Binder design notes: an antibody Fv against a RelE/StbE family toxin from Bdellovibrionales

The target is the mRNA interferase toxin of a type II toxin-antitoxin system, a RelE/StbE family protein from Bdellovibrionales; the sequence used may be one domain of it. Its site poses a mixed chemical problem. Helices present greasy and aromatic residues (Ile29, Val30, Leu33, Phe41, Tyr45, Tyr50) interleaved with acids (Glu26, Glu37, Glu40, Asp48, Glu51) and lysines (Lys32, Lys36, Lys44). A binder has to cover the greasy patches without stranding charges or polar groups. Both the structures and the binding outcomes below are computer predictions, not experimental findings.

The binder is an antibody Fv, with its heavy chain written HC and its light chain LC. Residues are numbered sequentially along each chain. Each round tried one edit on the best design so far.

Target sequence: MTQIRNTKKCKKRFKKDIERGLFSREDLIVLKLWAKEMEEFGPKYIEDSYEWRDHALERQWQGYRASCFSTSGRIIYKIIDEKTVEICEVERITPDHDYKK

Starting design: VH: DVQLQESGPSLVKPSQTLSLTCSVTGDPVLAPHLSWIRKFPGNRLEYMGYVTYDGRTYYNPSLKSRISITRDTSKNQYYLDLNSVTTEDTATYYCANHKLEYWGQGTLVTVSA VL: DIVLTQSPATLSVTPGNSVSLSCRASQSVSSFLHWYQQKSHESPRLLIKAASRRDSGIPSRFSGSGSGTDFTLSINSVETEDFGMYFCQQFKSSIHTFGGGTKLEIK

Folding the sequences together gives this model.
Amino acid sequence: MTQIRNTKKCKKRFKKDIERGLFSREDLIVLKLWAKEMEEFGPKYIEDSYEWRDHALERQWQGYRASCFSTSGRIIYKIIDEKTVEICEVERITPDHDYKK
Amino acid sequence: DVQLQESGPSLVKPSQTLSLTCSVTGDPVLAPHLSWIRKFPGNRLEYMGYVTYDGRTYYNPSLKSRISITRDTSKNQYYLDLNSVTTEDTATYYCANHKLEYWGQGTLVTVSA
Amino acid sequence: DIVLTQSPATLSVTPGNSVSLSCRASQSVSSFLHWYQQKSHESPRLLIKAASRRDSGIPSRFSGSGSGTDFTLSINSVETEDFGMYFCQQFKSSIHTFGGGTKLEIK
Repeated sequence: MTQIRNTKKCKKRFKKDIERGLFSREDLIVLKLWAKEMEEFGPKYIEDSYEWRDHALERQWQGYRASCFSTSGRIIYKIIDEKTVEICEVERITPDHDYKK
Repeated sequence: DVQLQESGPSLVKPSQTLSLTCSVTGDPVLAPHLSWIRKFPGNRLEYMGYVTYDGRTYYNPSLKSRISITRDTSKNQYYLDLNSVTTEDTATYYCANHKLEYWGQGTLVTVSA
Repeated sequence: DIVLTQSPATLSVTPGNSVSLSCRASQSVSSFLHWYQQKSHESPRLLIKAASRRDSGIPSRFSGSGSGTDFTLSINSVETEDFGMYFCQQFKSSIHTFGGGTKLEIK
């Protein structure tokens, strides 16, 4: 069982990006699907799913992973074990492939 | 909840293209990626491939030269084209979400001269 | 391709008795395996998700177990409506595969 948790920074930035119209309606639908699959099947399933193109990040993002919800859109997250619960902590949801900022 | 419904001709001649439509209604979160599956006489199931919400396709290698799966987001419809059919393509064709949790009722397509 | 081998091909059972159906994968699929029931003239019905989780509305007499390569569907106290075909399906790879099926029939 995996719980999804968004960081404060992620929530704030995501809300701002939505208000600026940077996500299509389809992007938001696919993000909801990603969340449903992560909660239901866990991070190993997401890692193995070709449609997510999930991959480990390097350098300054060491320990994080990215899933693709569109051609350019990325979900950046890490997995944290808290006793009996696996936590997927979402650090960033970016509509463009520019997570170096 | 999501509902899926296959439609198209029930009879196709050899060498022609088999073309089917899947219409999707209900909660779009449940089926943004759409799969086609077929069941042959004798109860063998074959996963044919899928299309993602953004148009990427992944096909069973056994069909890769003959299959095309496309979508029309404005109609919530998905399409299967299978080229150059033979009698061996006679099957019941299903659409389903990519993880195969929600299935249409299926449509029998017979390939016969 | 990940090959799924189901056994037995046919299973004859008297209603009220319990049965187990086997599905073996040619390589590990972790827990990413579904079980389906298909009766004549119907679409497949999802029974068990991810090896062990009953889908909504599935009777508690159905249960699934296993991980990796060896999976079991158990039916406790088989009822007459349970007769039909049962398929396993892996969803670890994007190109899913199905087992050949087990026919559950009245003894």

Round 1. The edit was LC arginine 53 to glutamine, in CDR-L2. Arg53 hydrogen-bonded to the backbone of target Glu40 and lay against that residue. Introduced into the best design so far, the edit was predicted to produce no net change in binding, so the starting design was kept. Gln53 only grazed Glu40. The lost contact was probably worth little, perhaps because it sat on a polar, charged part of the site.

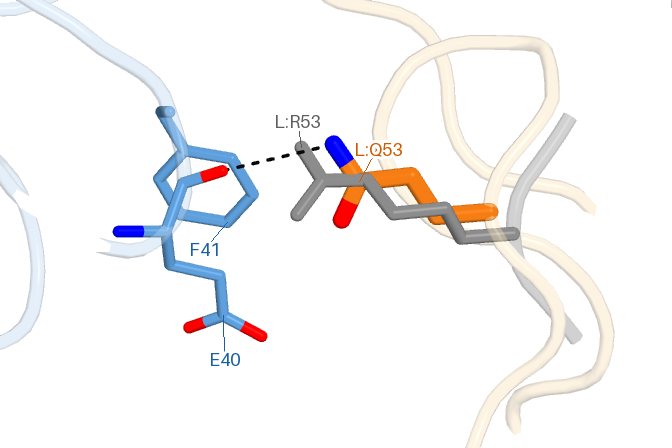
LC arginine 53 to glutamine, with target Glu40 and Phe41; the old side chain is gray, the new one orange and the target's residues blue. Each close-up shows one of several predicted models, with close polar atoms joined by dashes; the text goes by what most predictions agree on, which may be fewer bonds.

Round 2. The edit was HC histidine 33 to tyrosine, in CDR-H1. His33 sat lightly near target Leu33, Glu51 and Trp52. Predicted affinity class for the edit: unaltered, and the starting design stayed in place. Tyr33 packed against Glu51, but HC Tyr50 and Arg56 lost their hydrogen bonds to that same residue. New hydrogen bonds appeared from HC Tyr53 to Asp27, HC Asp54 to Thr71 and HC His98 to Glu37. Gains and losses probably offset each other.

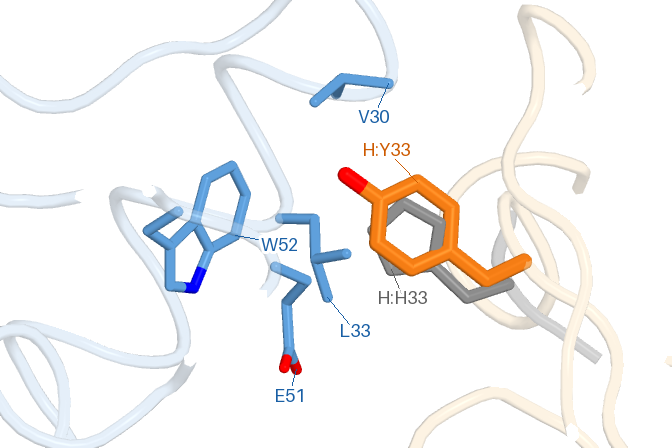
HC histidine 33 to tyrosine, with target Val30, Leu33, Glu51 and Trp52.

Round 3. The edit was LC phenylalanine 91 to glycine, in CDR-L3. Phe91 packed on target Phe41 and Tyr45, a contact between aromatic rings. With this edit, binding was expected to stay level with the best design so far, which did not change. Gly91 had no side chain to fill the space and came only lightly near Tyr50. Elsewhere, HC His98 gained packing and a hydrogen bond at Tyr50, while HC Tyr50 lost its hydrogen bond to Glu51. The shifted contacts may have made up for the missing ring.

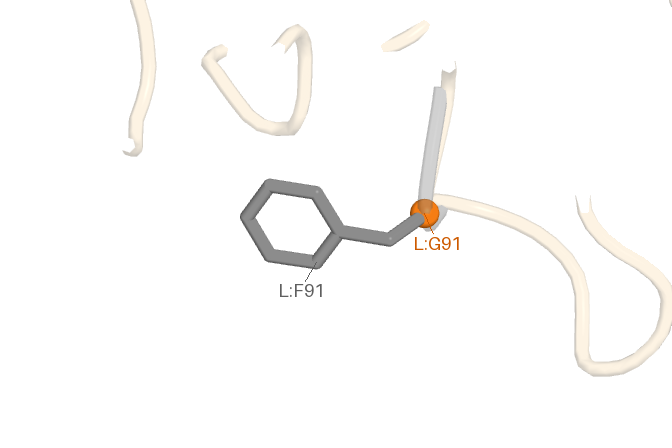
LC phenylalanine 91 to glycine, with the old binder laid onto the new pose; no target residue is close enough to be drawn.

Round 4. The same position was edited again, LC phenylalanine 91 to threonine, replacing the ring that packed on target Phe41 and Tyr45. The edit probably impaired binding, according to the prediction, and was dropped. The model did not settle on a trustworthy placement for this variant, so its contacts cannot be described. They therefore cannot explain why threonine fared worse than glycine.

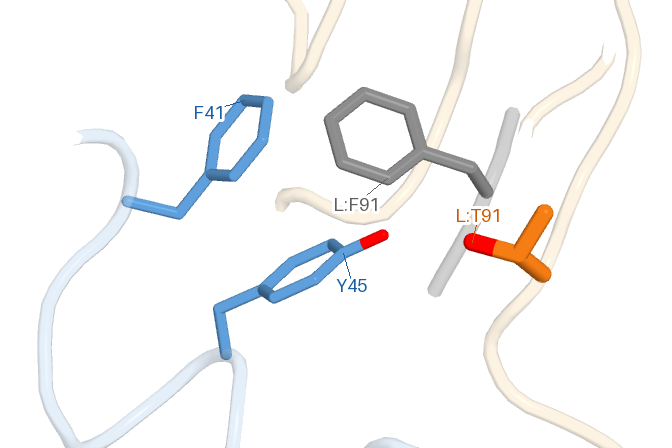
LC phenylalanine 91 to threonine, with target Phe41 and Tyr45.

Round 5. The edit was HC proline 28 to valine, in CDR-H1. Pro28 packed on target Ile29. Seemingly, the variant's predicted affinity was the same as that of the best design so far, and the starting design was retained. Val28 made no lasting contact with the target, and HC Val29 and Tyr53 each lost some packing nearby. This suggests that Pro28's small greasy contact at the edge contributed little.

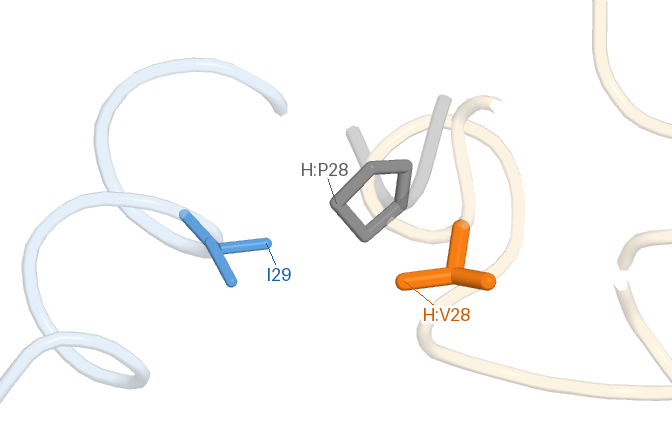
HC proline 28 to valine, with target Ile29.

Round 6. The edit was LC arginine 53 to lysine, which kept the positive charge. Arg53 bonded to the backbone of target Glu40 and packed on it. The variant was predicted to engage the target as strongly as the best design so far, which again stayed as it was. Lys53 kept the hydrogen bond to the Glu40 backbone but not the packing, and HC Val29 gained packing on Leu33. Together with the glutamine result, this suggests that the position is tolerant of polar side chains.

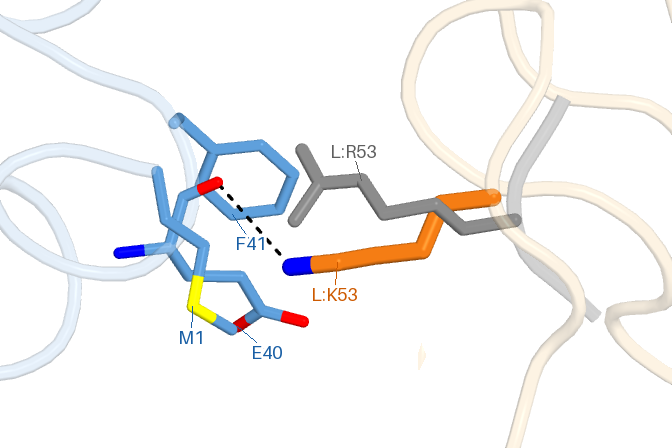
LC arginine 53 to lysine, with target Met1, Glu40 and Phe41.

Round 7. The edit was HC glutamate 101 to threonine, in CDR-H3. Glu101 formed a salt bridge with target Lys36 but also sat close to Glu40, which carries the same charge. Introduced into the best design so far, the edit was predicted to yield no net change in binding, and it was not carried forward. Thr101 made no steady contact with the target. The attraction to Lys36 and the repulsion from Glu40 probably came close to cancelling.

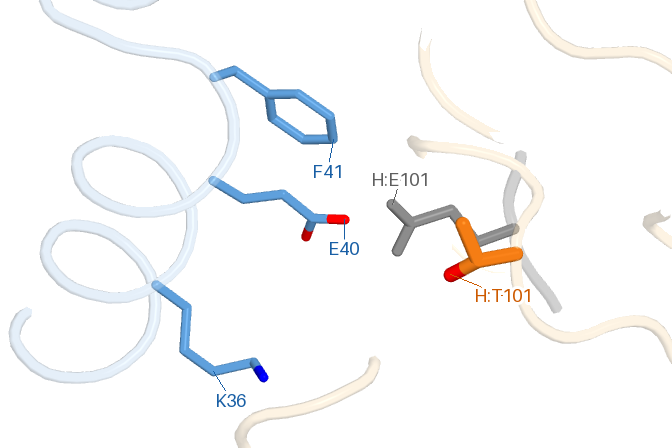
HC glutamate 101 to threonine, with target Lys36, Glu40 and Phe41.

Round 8. The edit was LC phenylalanine 91 to methionine, exchanging the ring against target Phe41 and Tyr45 for a flexible, greasy chain. Predicted affinity class for the edit: compromised, so Phe91 was kept. Once more, the model gave no reliable placement to read contacts from. Greasiness alone was apparently not enough here.

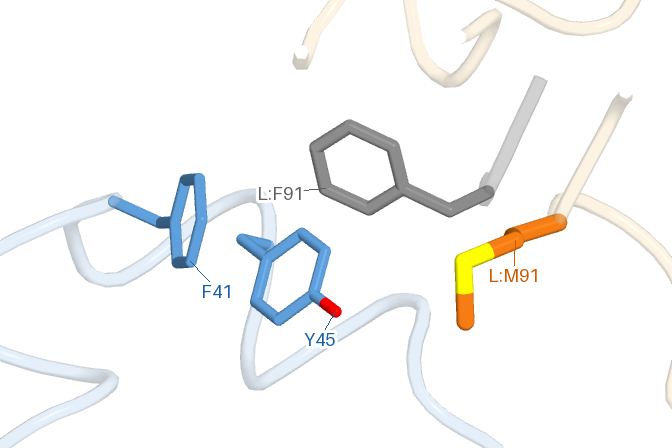
LC phenylalanine 91 to methionine, with target Phe41 and Tyr45.

Round 9. The edit was LC serine 31 to aspartate, in CDR-L1. Ser31 had no steady contact with the target. With this edit, binding was expected to increase relative to the best design so far, and the variant became the new best. Asp31 did not touch the target steadily either. Elsewhere, HC Lys99 gained packing on Glu37 and HC Tyr53 lost its packing on Ser70. These contacts do not explain the gain.

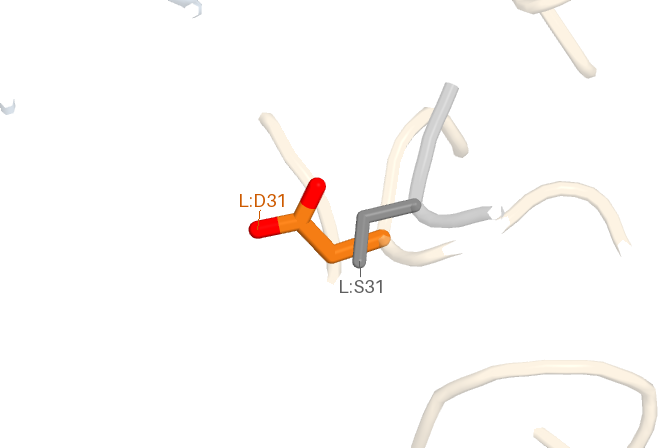
LC serine 31 to aspartate; no target residue is close enough to be drawn.

Round 10. Starting now from the design with LC Asp31, the edit was LC serine 94 to tryptophan, in CDR-L3. Ser94 hydrogen-bonded to the backbone of target Tyr50 and packed on that residue. The edit probably impaired binding, by the model's estimate, and was set aside. Trp94 still packed on Tyr50 but lost the hydrogen bond, and LC Phe32 no longer packed on Lys44. The much larger side chain was probably too bulky for a spot that suited a small polar one.

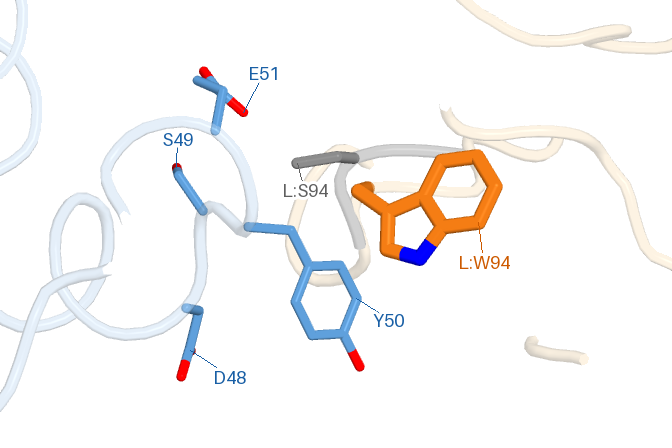
LC serine 94 to tryptophan, with target Asp48, Ser49, Tyr50 and Glu51.

Round 11. The edit was LC phenylalanine 91 to tyrosine, which keeps the ring and adds a hydroxyl. Phe91 still packed on target Phe41 and Tyr45. Seemingly, the variant's predicted affinity was far lower than that of the best design so far, and Phe91 stayed. No dependable placement came out of the model. Since the ring was retained, the added polar hydroxyl is the likely culprit.

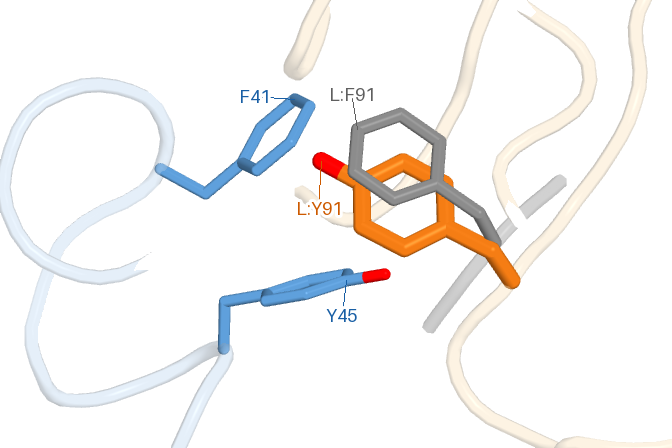
LC phenylalanine 91 to tyrosine, with target Phe41 and Tyr45.

Round 12. The edit was LC phenylalanine 91 to valine, a smaller greasy side chain in place of the ring on target Phe41 and Tyr45. The variant was predicted to engage the target much less strongly than the best design so far, and it was rejected. Its placement was also too uncertain to describe. Valine is probably too small to replace the ring, though the earlier glycine result shows that size cannot be the whole story.

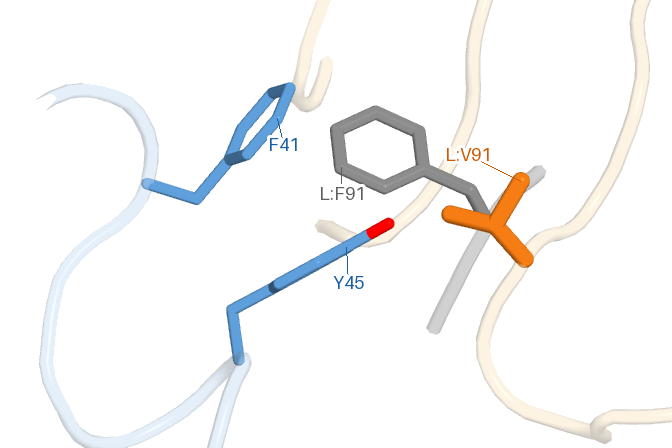
LC phenylalanine 91 to valine, with target Phe41 and Tyr45.

Round 13. The edit was HC tyrosine 53 to leucine, in CDR-H2. Tyr53 packed on target Glu26 and Val30 and hydrogen-bonded to the backbone of Phe69. Introduced into the best design so far, the edit was predicted to produce a gain in binding, and it was carried forward. Leu53 gave up the hydrogen bond but packed on Ile29 as well as Glu26 and Val30. HC Pro32 also gained packing on Ile29, while LC His34 lost its packing on Phe41. A greasy, purely nonpolar side chain probably suits the Ile29 and Val30 patch better.

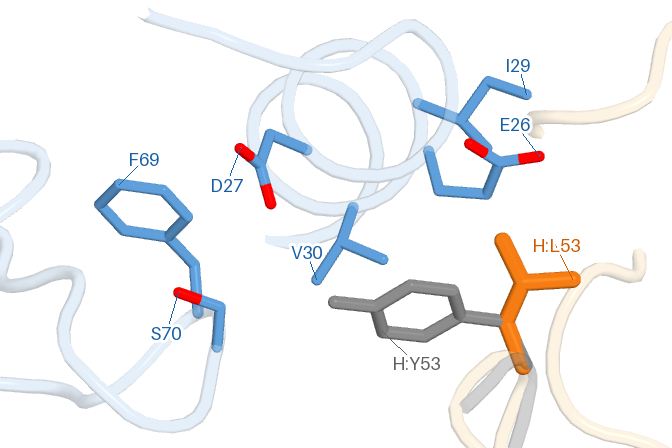
HC tyrosine 53 to leucine, with target Glu26, Asp27, Ile29, Val30, Phe69 and Ser70.

Round 14. With LC Asp31 and HC Leu53 both in place, the edit was LC phenylalanine 32 to tyrosine, in CDR-L1. Phe32 packed on target Lys44 and Tyr45. Predicted affinity class for the edit: compromised, and Phe32 was kept. Tyr32 actually gained hydrogen bonds, to Asp48 and to the backbone of Lys44 and Tyr45, and packed on Tyr45 and Asp48. The added contacts do not explain the loss; the cost of burying a hydroxyl may have outweighed them.

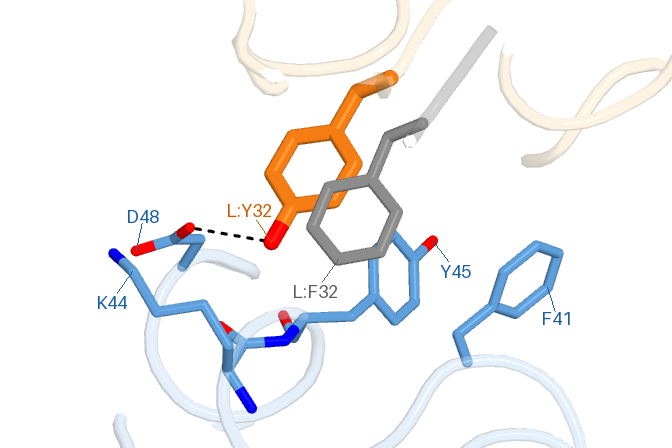
LC phenylalanine 32 to tyrosine, with target Phe41, Lys44, Tyr45 and Asp48.

Round 15. The edit was HC histidine 98 to valine, in CDR-H3. His98 was only lightly in contact with target Tyr45 and Glu51. With this edit, binding was expected to decrease relative to the best design so far, which was left unchanged. Val98 packed on Glu51, HC Tyr50 lost its hydrogen bond to that residue, and HC His33 moved its packing from Leu33 and Glu51 to Val30. A greasy side chain is probably a poor partner for an acid.

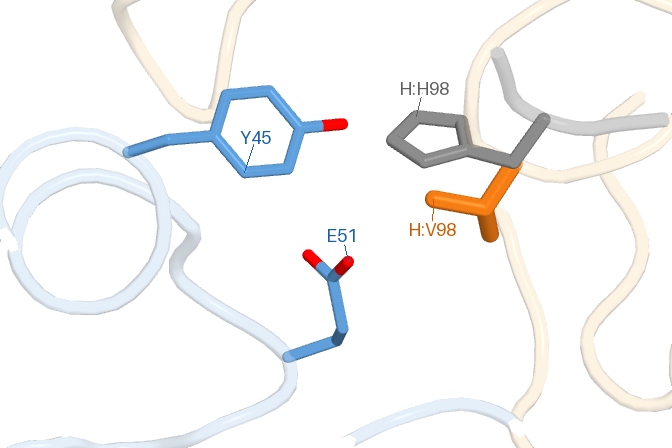
HC histidine 98 to valine, with target Tyr45 and Glu51.

Round 16. The edit was HC lysine 99 to glutamine, in CDR-H3. Lys99 packed on target Glu37. The edit probably improved binding, according to the prediction, and became part of the new best design. Gln99 hydrogen-bonded to Tyr45 and packed on Phe41. HC Glu101 regained its salt bridge with Lys36, and LC His34 regained its packing on Phe41. A neutral polar side chain probably sits more easily than a charged one beside these aromatic residues.

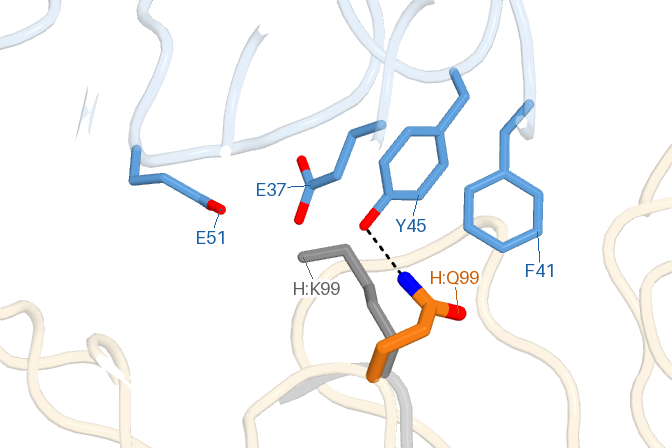
HC lysine 99 to glutamine, with target Glu37, Phe41, Tyr45 and Glu51.

Round 17. The edit was LC isoleucine 95 to lysine, in CDR-L3. Ile95 lightly touched target Tyr50. Seemingly, the variant's predicted affinity was lower than that of the best design so far, and the edit was not kept. Lys95 had no steady contact with the target. HC His98 and LC Ser94 gained hydrogen bonds to Glu51, but HC His33, Arg56 and Tyr58 lost their packing on it. Replacing a greasy side chain with a charged one probably did not suit this spot.

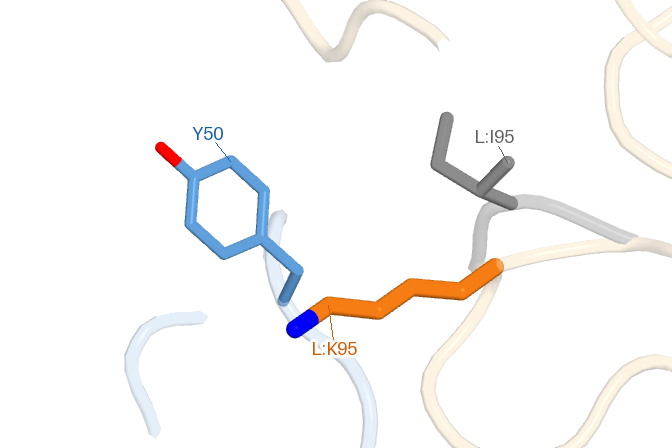
LC isoleucine 95 to lysine, with target Tyr50.

The overall best was therefore the round 16 design, which carries LC Asp31, HC Leu53 and HC Gln99. It was predicted to bind far better than the starting design, and its modelled interface was confident.

Final design: VH: DVQLQESGPSLVKPSQTLSLTCSVTGDPVLAPHLSWIRKFPGNRLEYMGYVTLDGRTYYNPSLKSRISITRDTSKNQYYLDLNSVTTEDTATYYCANHQLEYWGQGTLVTVSA VL: DIVLTQSPATLSVTPGNSVSLSCRASQSVSDFLHWYQQKSHESPRLLIKAASRRDSGIPSRFSGSGSGTDFTLSINSVETEDFGMYFCQQFKSSIHTFGGGTKLEIK

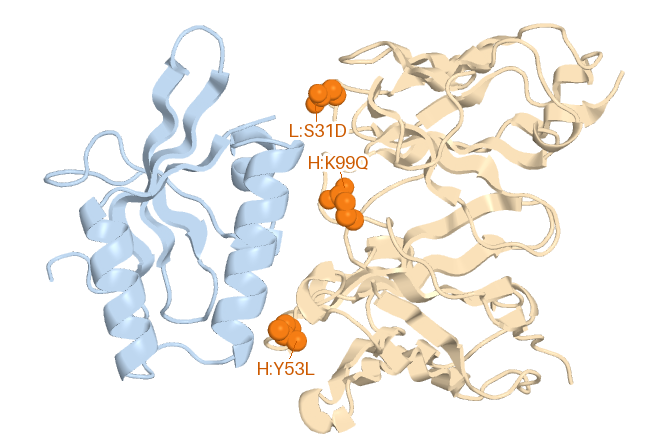
The whole final complex, with the target in pale blue, the binder in pale orange and the side chains that differ from the start as orange spheres.

What this target wants from a binder, as far as the predictions go, is greasy cover on its greasy patches and neutral polar groups beside its aromatic residues. Around Ile29 and Val30, they favor leucine over tyrosine at HC 53. Around Phe41 and Tyr45, they favor glutamine over lysine at HC 99 and phenylalanine at LC 32 and LC 91. Tyrosine was worse at both light-chain positions, so a hydroxyl there is best avoided. At LC 91, threonine, methionine and valine were also worse, yet glycine held level, so the need for a ring is not absolute. Near Tyr50, a small serine at LC 94 was preferred to tryptophan, and isoleucine at LC 95 to lysine. Near Glu51, histidine at HC 98 was preferred to valine.

Other positions were forgiving: LC 53 took glutamine or lysine, HC 28 took valine, HC 33 took tyrosine and HC 101 took threonine, all without a predicted change. Aspartate at LC 31 helped for reasons the contacts do not show. HC Tyr50 and Arg56, which bond to Glu51, and LC Lys49 and Lys92, which pair with Glu40 and Asp48, look useful in the final model but were never varied, so their importance remains a guess.